# Interface edits in an antibody Fv directed at a Planctomycetia ribosome-associated protein

A leucine in a loop between two helices formed the centre of the modelled binding site on the target, a ribosome-associated protein from Planctomycetia. Both chains of an antibody Fv converged on it. All structures and binding outcomes described here were computed predictions, not measurements.

Target sequence: MSDADRQEIHLDVGDRPINLIQVLKRAGCVLSGGEAKNLVAEGLVLVNGEPESRKRRQMARGDVVDLDVEDGPRIILD

Starting Fv: VH: EVQLVQSGAEVKKPGSSVKVSCKASGGIFGDYTISWVRQAPGQGLEWMGVIIIEYNATNYAQKFQGRVTITADESTSTAYMELSSLRSEDTAVYYCARALYGSYWFDYWGQGTLVTVSS VL: NFMLTQPHSVSESPGKTVTISCTRSSGNIGSTYVQWYQQRPGSAPTTVIYENNKRPSGVPDRFSGSIDSSSNSASLTISGLKTEDEADYYCQSVSLFSTYLVFGGGTKLTVL

Co-folded model of the target and the binder:
């Protein structure tokens, strides 16, 4: 498998406001809100290719979230 | 009273699939995760994956990625685990186990389902 | 990802104390919670310790859990050992940032 063989998760975000922690929880890549907060605090969450430190960053359709961990998924907001 | 009641034992041929059910009673089903854990004869516990009921979101151990599918039906408070392309080494007791979302420990376990894979 | 290593077996006499170790291969054992499960022959596992050192209702206080950061390990201690404590014991933790659960290999406790 190639190095680009990340699991892709498509999250339908609808019209409601959603922040980065909510994206991580709804995508199923964390088993708690605390885990999501720790990922962000450790600089392991990339939003549109850039590390994001704001836990409550507003997210929109078209945003791409990458988890910078071994076998970390890519989350695509549709 | 909280219970996780699993479907009965199954005997399967290599190359086939098995689907095990886990019916939960007690509590609000959507507040929980359901994990599947298997145990081959004489061996230890092996985590296979989890479903987060509220989000209908799954996470699988790498060993089972591509062969396991975990689903849930909130209307019946039932989770399912399907394992495909069965081999003799998949002979095991399969358990479901429940955890409150936000915790990492199982408060209740199902009784187990023996799946035997033989030719 | 990490592994949790337990001794294959331990044995001890009734009334004595036994300690079962659970050593984490990489990362810090204290970064997440450790659980302990008891499994009697022919039965499903049950929780005896959660969140390092807490007991569910109904679990006797002779069961205790601890963490040792210097050896990167968790321990289950059973004092006043009874014959009904003869079972397999598993530690369990979570792999943060990869978000999956890890079980130790299990320890068979024999009460002689």
């Amino acid at each position: 498998m190639s190095d680009a063989d990340r699991q892709e998760i498509h999250l339908d975000v609808g019209d409601r406001p959603i922040n980065l922690i909510q994206v991580l929880k709804r995508a199923g890549c964390v088993l708690s809100g605390g885990e999501a907060k720790n990922l962000v605090a450790e600089g392991l969450v990339l939003v549109n290719g850039e590390p994001e430190s704001r836990k409550r960053r507003q997210m929109a359709r078209g945003d791409v979230v990458d988890l910078d961990v071994e076998d970390g998924p890519r989350i695509i907001l549709d | 009273e909280v219970q996780l009641v699993q479907s009965g034992a199954e005997v399967k041929k290599p190359g086939s699939s098995v689907k095990v059910s886990c019916k939960a009673s007690g509590g609000i089903f959507g507040d929980y995760t359901i994990s599947w854990v298997r145990q081959a004869p004489g061996q230890g516990l092996e985590w296979m994956g989890v479903i987060i009921i509220e989000y209908n979101a799954t996470n699988y151990a790498q060993k089972f990625q591509g062969r396991v599918t975990i689903t849930a039906d909130e209307s019946t408070s039932t989770a399912y685990m399907e394992l495909s392309s069965l081999r003799s080494e998949d002979t095991a007791v399969y358990y479901c186990a429940r955890a409150l979302y936000g915790s990492y420990w199982f408060d209740y376990w199902g009784q187990g389902t023996l799946v035997t894979v033989s030719s | 990802n990490f592994m949790l290593t337990q001794p294959h077996s331990v044995s001890e006499s009734p009334g004595k104390t036994v300690t079962i170790s659970c050593t984490r291969s990489s990362g810090n054992i204290g970064s997440t919670y450790v659980q302990w499960y008891q499994q009697r022959p022919g039965s499903a596992p049950t929780t005896v310790i959660y969140e390092n050192n807490k007991r569910p209702s109904g679990v006797p206080d002779r069961f205790s859990g601890s963490i040792d950061s210097s050896s990167n390990s968790a321990s289950l201690t059973i004092s006043g050992l009874k014959t009904e404590d003869e079972a397999d014991y598993y530690c369990q933790s979570v792999s943060l940032f990869s978000t999956y659960l890890v079980f130790g290999g299990g320890t068979k406790l024999t009460v002689l």

Residues are numbered sequentially along each chain, not by an antibody scheme. Binder residues carry the prefix VH or VL, and residues without a prefix belong to the target.

In the starting model, the central leucine, L31, lay against VH I52, VH Y101, VH Y104 and VL T99. To one side, VH Y55 rested on the helical residues K25 and R26. To the other, VL L96 and VL F97 covered the helix bearing E35, N38, L39 and E42. Each candidate was made from the running best, initially the starting Fv, and compared with it.

## 1. VL S98H

The VL S98H candidate, edited in CDR-L3, underperformed the starting Fv in silico by a wide margin. The serine had only grazed E70, yet with histidine the complex could not be modelled reliably. Losing so slight a contact does not explain the result, although the larger ring may have been hard to accommodate.

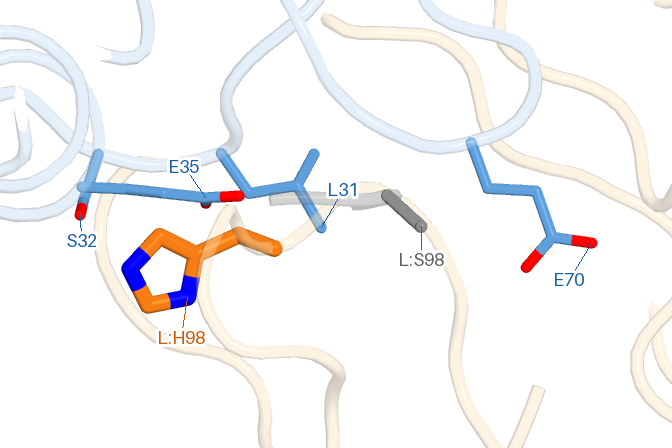
VL S98H is overlaid on the earlier pose, with the old side chain in gray, the new one in orange and target L31, S32, E35 and E70 in blue. The close-ups each come from a single predicted structure, whose polar contacts are dashed; only those that persist from model to model count as bonds in the text.

## 2. VH Y101Q

Predicted binding was much weaker with VH Y101Q in CDR-H3. The tyrosine had packed against K25, L31 and S32 and hydrogen-bonded to the V30 backbone, whereas the glutamine candidate had no dependable placement. Glutamine can form hydrogen bonds, but it probably could not replace the broad packing surface of the ring.

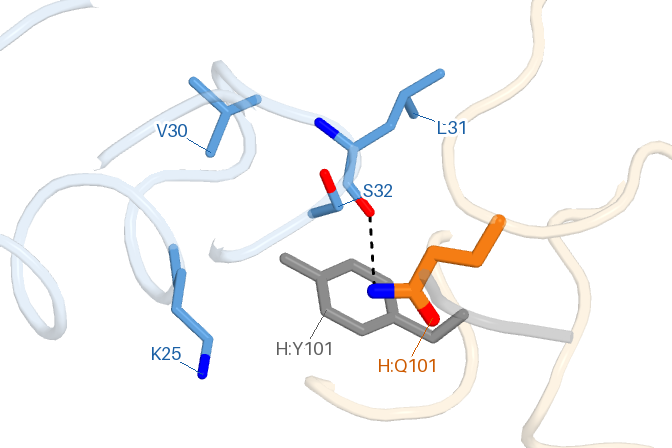
VH Y101Q is shown with target K25, V30, L31 and S32.

## 3. VH S103L

The calculation strongly disfavored VH S103L, also in CDR-H3. The serine had made only marginal contact with L31, and the leucine candidate yielded no trustworthy binding geometry. A bulky, nonpolar side chain may have disturbed the loop between VH G102 and VH Y104, both of which contacted the target.

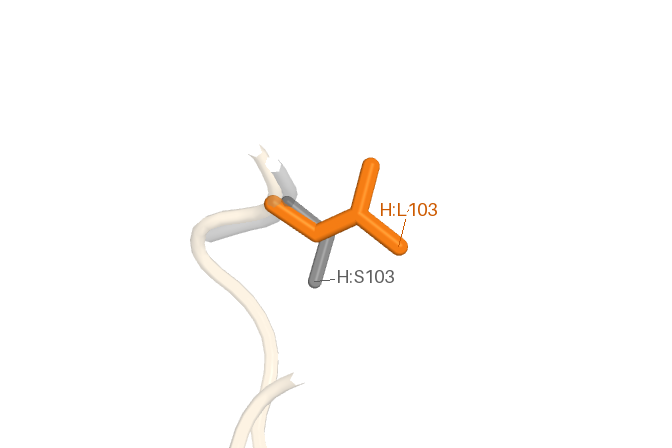
VH S103L is overlaid on the earlier pose, with no target residue near enough to be drawn.

## 4. VL T99S

The modelled interface improved with VL T99S in CDR-L3. The threonine had packed against C29, V30 and L31. Serine kept the contact with L31 and formed hydrogen bonds to the backbone of G28 and V30. Removing the methyl group plausibly let the hydroxyl approach the target loop, whose backbone groups were available as partners. This candidate became the running best.

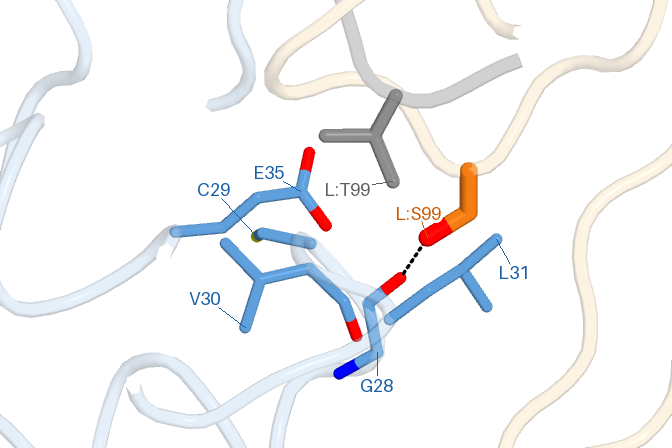
VL T99S is shown with target G28, C29, V30, L31 and E35.

## 5. VL S98H

On the background containing VL T99S, the VL S98H edit was inferior by the score and was not kept. The serine had brushed C29 and E35, while histidine brushed G28 and C29 with the Fv in a different pose. Together with candidate 1, this suggested that histidine fitted poorly here and offered no substantial contact in return.

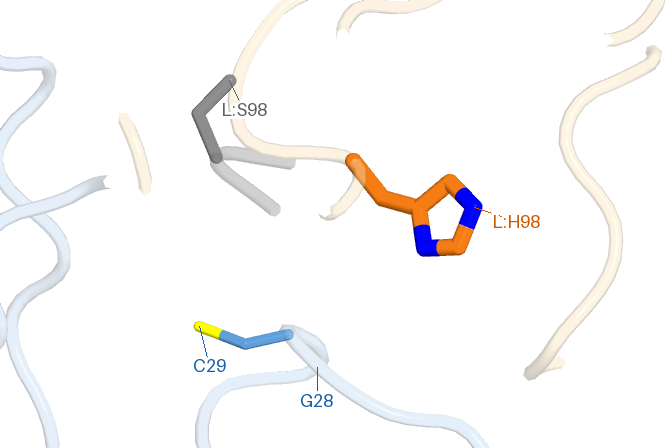
VL S98H is shown near target G28 and C29, with the old binder overlaid on the new pose.

## 6. VH Y101N

VH Y101N caused the modelled interface to deteriorate sharply. No reliable arrangement replaced the tyrosine's packing on K25, L31 and S32 or its bond to the V30 backbone. Asparagine is shorter than glutamine and likewise lacks a ring, so it was probably unable to span this patch.

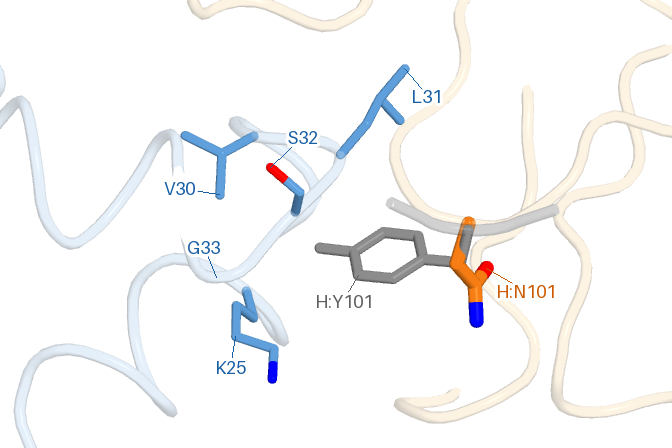
VH Y101N is shown with target K25, V30, L31, S32 and G33.

## 7. VH T33Y

With VH T33Y in CDR-H1, the candidate greatly underperformed the running best in silico. The threonine had been just within reach of L31, and the tyrosine candidate could not be positioned with confidence. A large ring may have crowded the neighbouring binder loops or the target, so the light original contact did not necessarily indicate spare room.

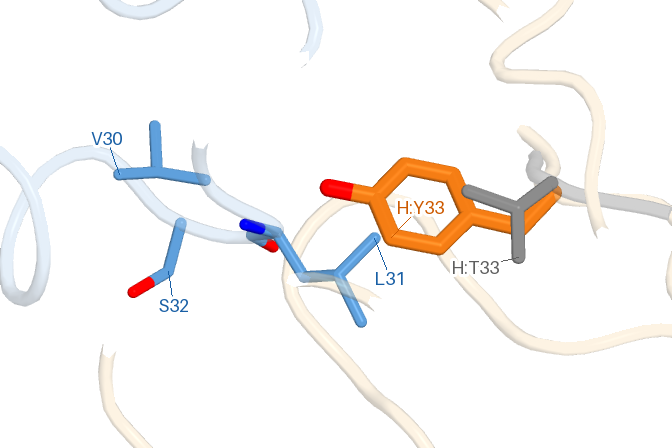
VH T33Y is overlaid on the earlier pose beside target V30, L31 and S32.

## 8. VH S103T

Predicted binding was essentially unchanged by VH S103T, and the running best kept its serine. Both residues made only glancing contact with L31. Set against the leucine of candidate 3, this suggested that the position tolerated an extra methyl group on a side chain that remained small and polar.

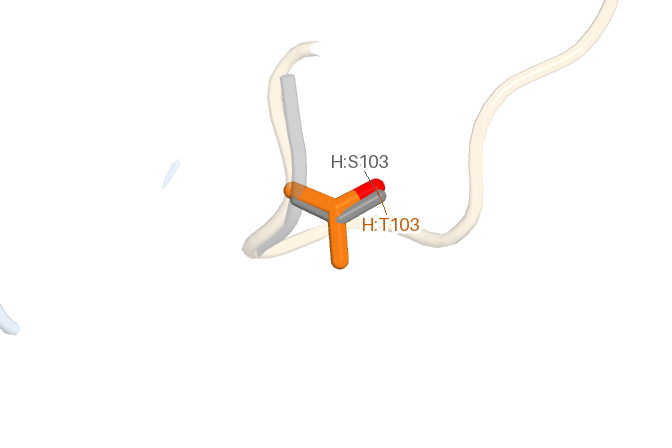
VH S103T is shown without target residues, as none lay close enough to be drawn.

## 9. VH G102W

The CDR-H3 edit VH G102W was far inferior by the score. The glycine had formed a main-chain hydrogen bond with the backbone of L31, and tryptophan left the binding mode uncertain. Such a bond requires the two chains to approach closely. The indole probably obstructed that approach, or the loop may have needed a conformation most accessible to glycine.

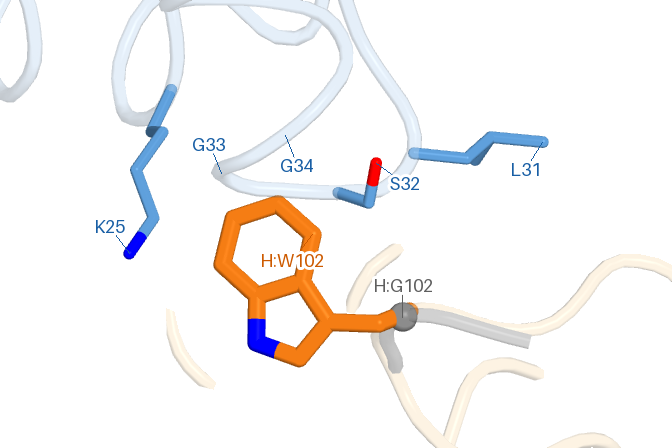
VH G102W is overlaid on the earlier pose with target K25, L31, S32, G33 and G34.

## 10. VH Y104Q

VH Y104Q, further along CDR-H3, was heavily disfavored by the calculation. The tyrosine had lain against L31 and hydrogen-bonded to S32 and E35, linking the target loop to the adjacent helix. The glutamine candidate gave no credible pose, leaving it unclear whether the loss of those contacts or the glutamine itself was responsible.

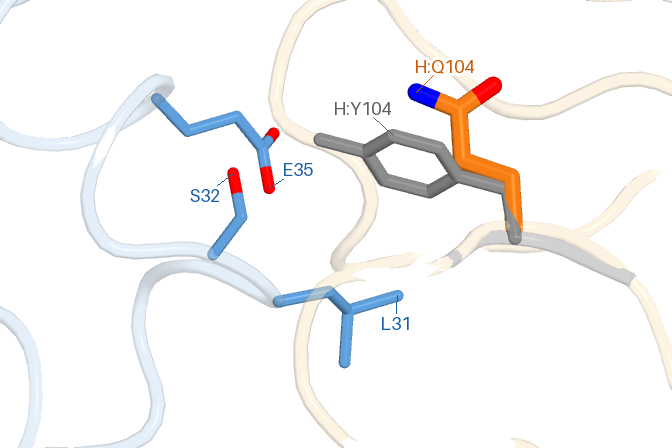
VH Y104Q is overlaid on the earlier pose with target L31, S32 and E35.

## 11. VL F97Y

The VL F97Y candidate, edited in CDR-L3, outperformed the running best in silico. Phenylalanine had packed against E35, N38, L39, L44 and V69, with its backbone hydrogen-bonded to E35. Tyrosine preserved all of this except the N38 contact and added a hydrogen bond to E42. Elsewhere, a backbone hydrogen bond from VL N1 to E70 was lost.

The gain probably arose because the ring still covered the hydrophobic patch of L39, L44 and V69 while its new hydroxyl reached a neighbouring carboxylate. The edit was carried forward with VL T99S.

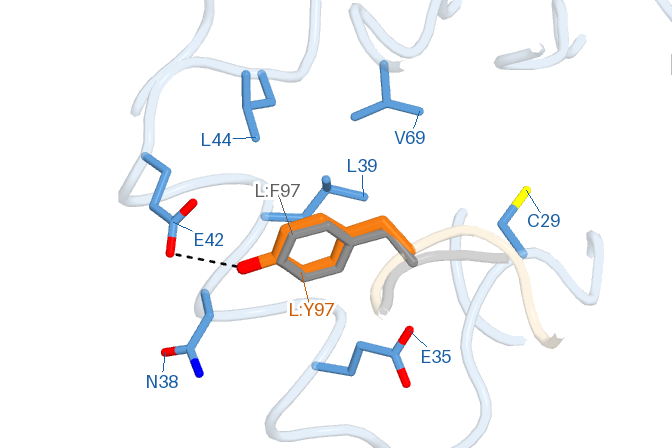
VL F97Y is shown with target C29, E35, N38, L39, E42, L44 and V69.

## 12. VL S95K

Predicted binding was stronger with VL S95K in CDR-L3. The serine had made no persistent contact with the target, whereas lysine formed a salt bridge with E70. Its length and positive charge appeared well suited to the acidic loop containing E70 and D71. In addition, VH Y104 gained packing against E35 and VL Y97 against N38, which may have contributed. The edit joined VL F97Y + VL T99S in the running best.

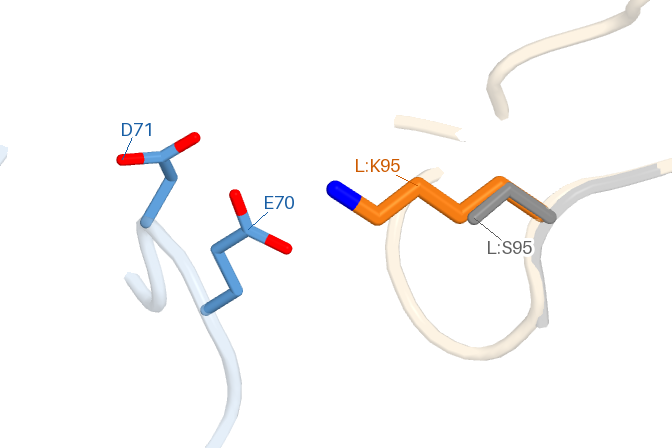
VL S95K is shown with target E70 and D71.

## 13. VH Y101V

The calculation disfavored VH Y101V by a large margin. Tyrosine had still packed against K25, L31 and S32 and bonded to the V30 backbone, but valine produced no well-defined complex. Hydrophobicity alone therefore seemed insufficient, as this short, branched side chain has neither the reach of the ring nor its hydroxyl.

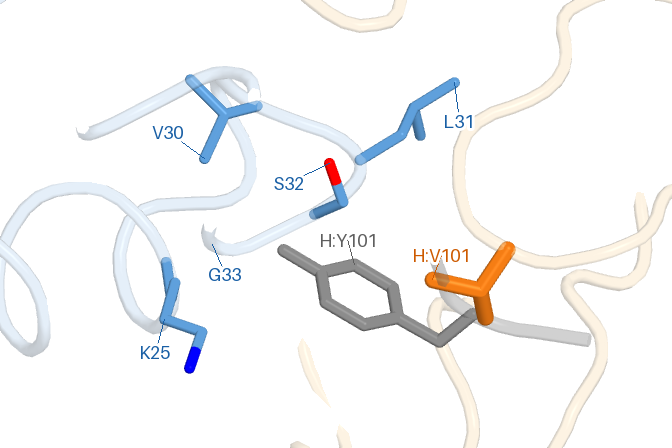
VH Y101V is shown with target K25, V30, L31, S32 and G33.

## 14. VH Y104T

VH Y104T was about level with the running best by the score and was not adopted. The tyrosine's packing on L31 and E35 and its hydrogen bonds to S32 and E35 gave way to a faint contact with L31. Meanwhile, VL K95 gained a salt bridge with D71, which may have offset the loss.

Tyrosine was thus dispensable in this model, despite the result with glutamine in candidate 10. Because that earlier candidate lacked VL S95K + VL F97Y, the difference could have reflected the substituted residue, the added VL contacts, or both.

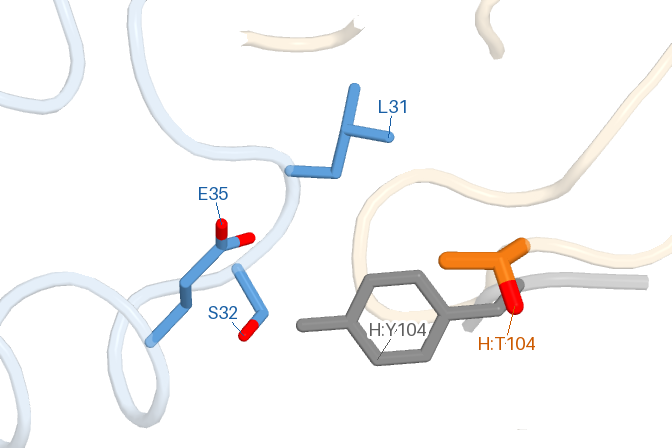
VH Y104T is shown with target L31, S32 and E35.

## 15. VH Y101N

Made on the VL S95K + VL F97Y + VL T99S background, VH Y101N again left predicted binding far weaker. Asparagine only skimmed L31, reproducing neither the tyrosine's packing nor its bond to the V30 backbone.

Contacts also shifted elsewhere. VH Y55 and VL K95 gained hydrogen bonds to the backbones of V30 and E70, respectively, and VH A57 packed against R26. However, VH Y104 lost its bond to S32, VL L96 its packing on E35, and VL Y97 its packing on N38. These changes suggested that VH Y101 helped to seat both chains, and the tyrosine was retained.

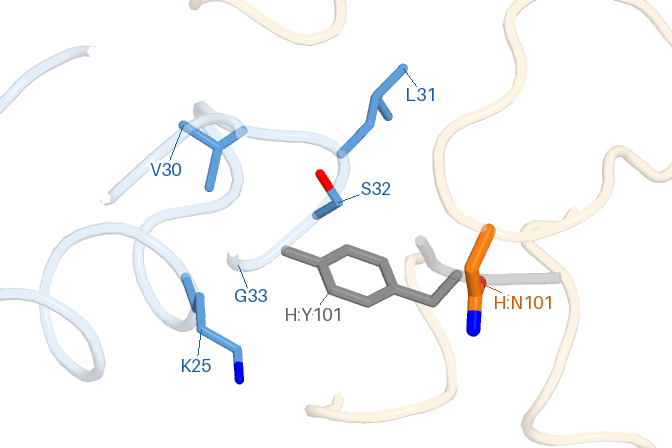
VH Y101N is shown beside target K25, V30, L31, S32 and G33.

## Final design and preferences of the site

The best design overall was candidate 12, carrying VL S95K + VL F97Y + VL T99S. It far outperformed the starting Fv in silico, and its interface was predicted with confidence.

Final Fv: VH: EVQLVQSGAEVKKPGSSVKVSCKASGGIFGDYTISWVRQAPGQGLEWMGVIIIEYNATNYAQKFQGRVTITADESTSTAYMELSSLRSEDTAVYYCARALYGSYWFDYWGQGTLVTVSS VL: NFMLTQPHSVSESPGKTVTISCTRSSGNIGSTYVQWYQQRPGSAPTTVIYENNKRPSGVPDRFSGSIDSSSNSASLTISGLKTEDEADYYCQSVKLYSSYLVFGGGTKLTVL

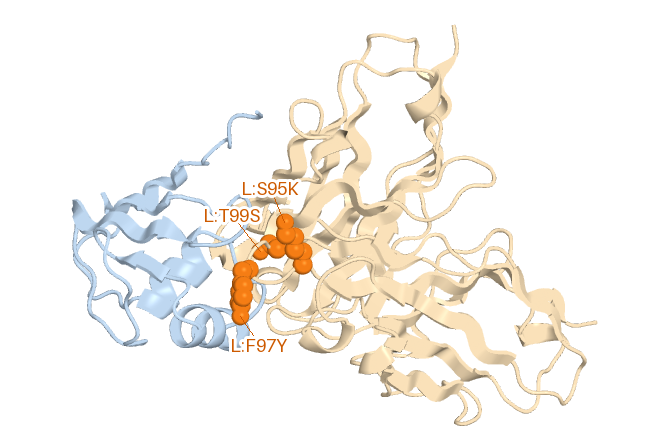
The whole final complex is shown with the target in pale blue, the binder in pale orange and the side chains of VL S95K + VL F97Y + VL T99S as orange spheres.

The predictions favored a binder that surrounded L31 while hydrogen-bonding to the backbone of its loop. This meant tyrosine at VH 101 for packing and a bond to V30, glycine at VH 102 for main-chain pairing with L31, and serine at VL 99 for bonds to G28 and V30. VL S98 also paired its backbone with that of C29 in the final model. VH I52, VH Y55 and VL L96 supplied further packing but were never varied.

Beside that loop, the predictions favored partners for the target's acidic residues: tyrosine at VL 97, covering the hydrophobic patch and bonding to E42, and lysine at VL 95, reaching E70. At VH 104, tyrosine engaged S32 and E35, although threonine was comparable in the final background.

The calculations argued against replacing VH Y101 with an amide or valine, and against glutamine at VH 104 in the one background examined. They also disfavored bulky side chains at VH 33, VH 102, VH 103 and VL 98, where small residues were preferred even when their contact with the target was slight.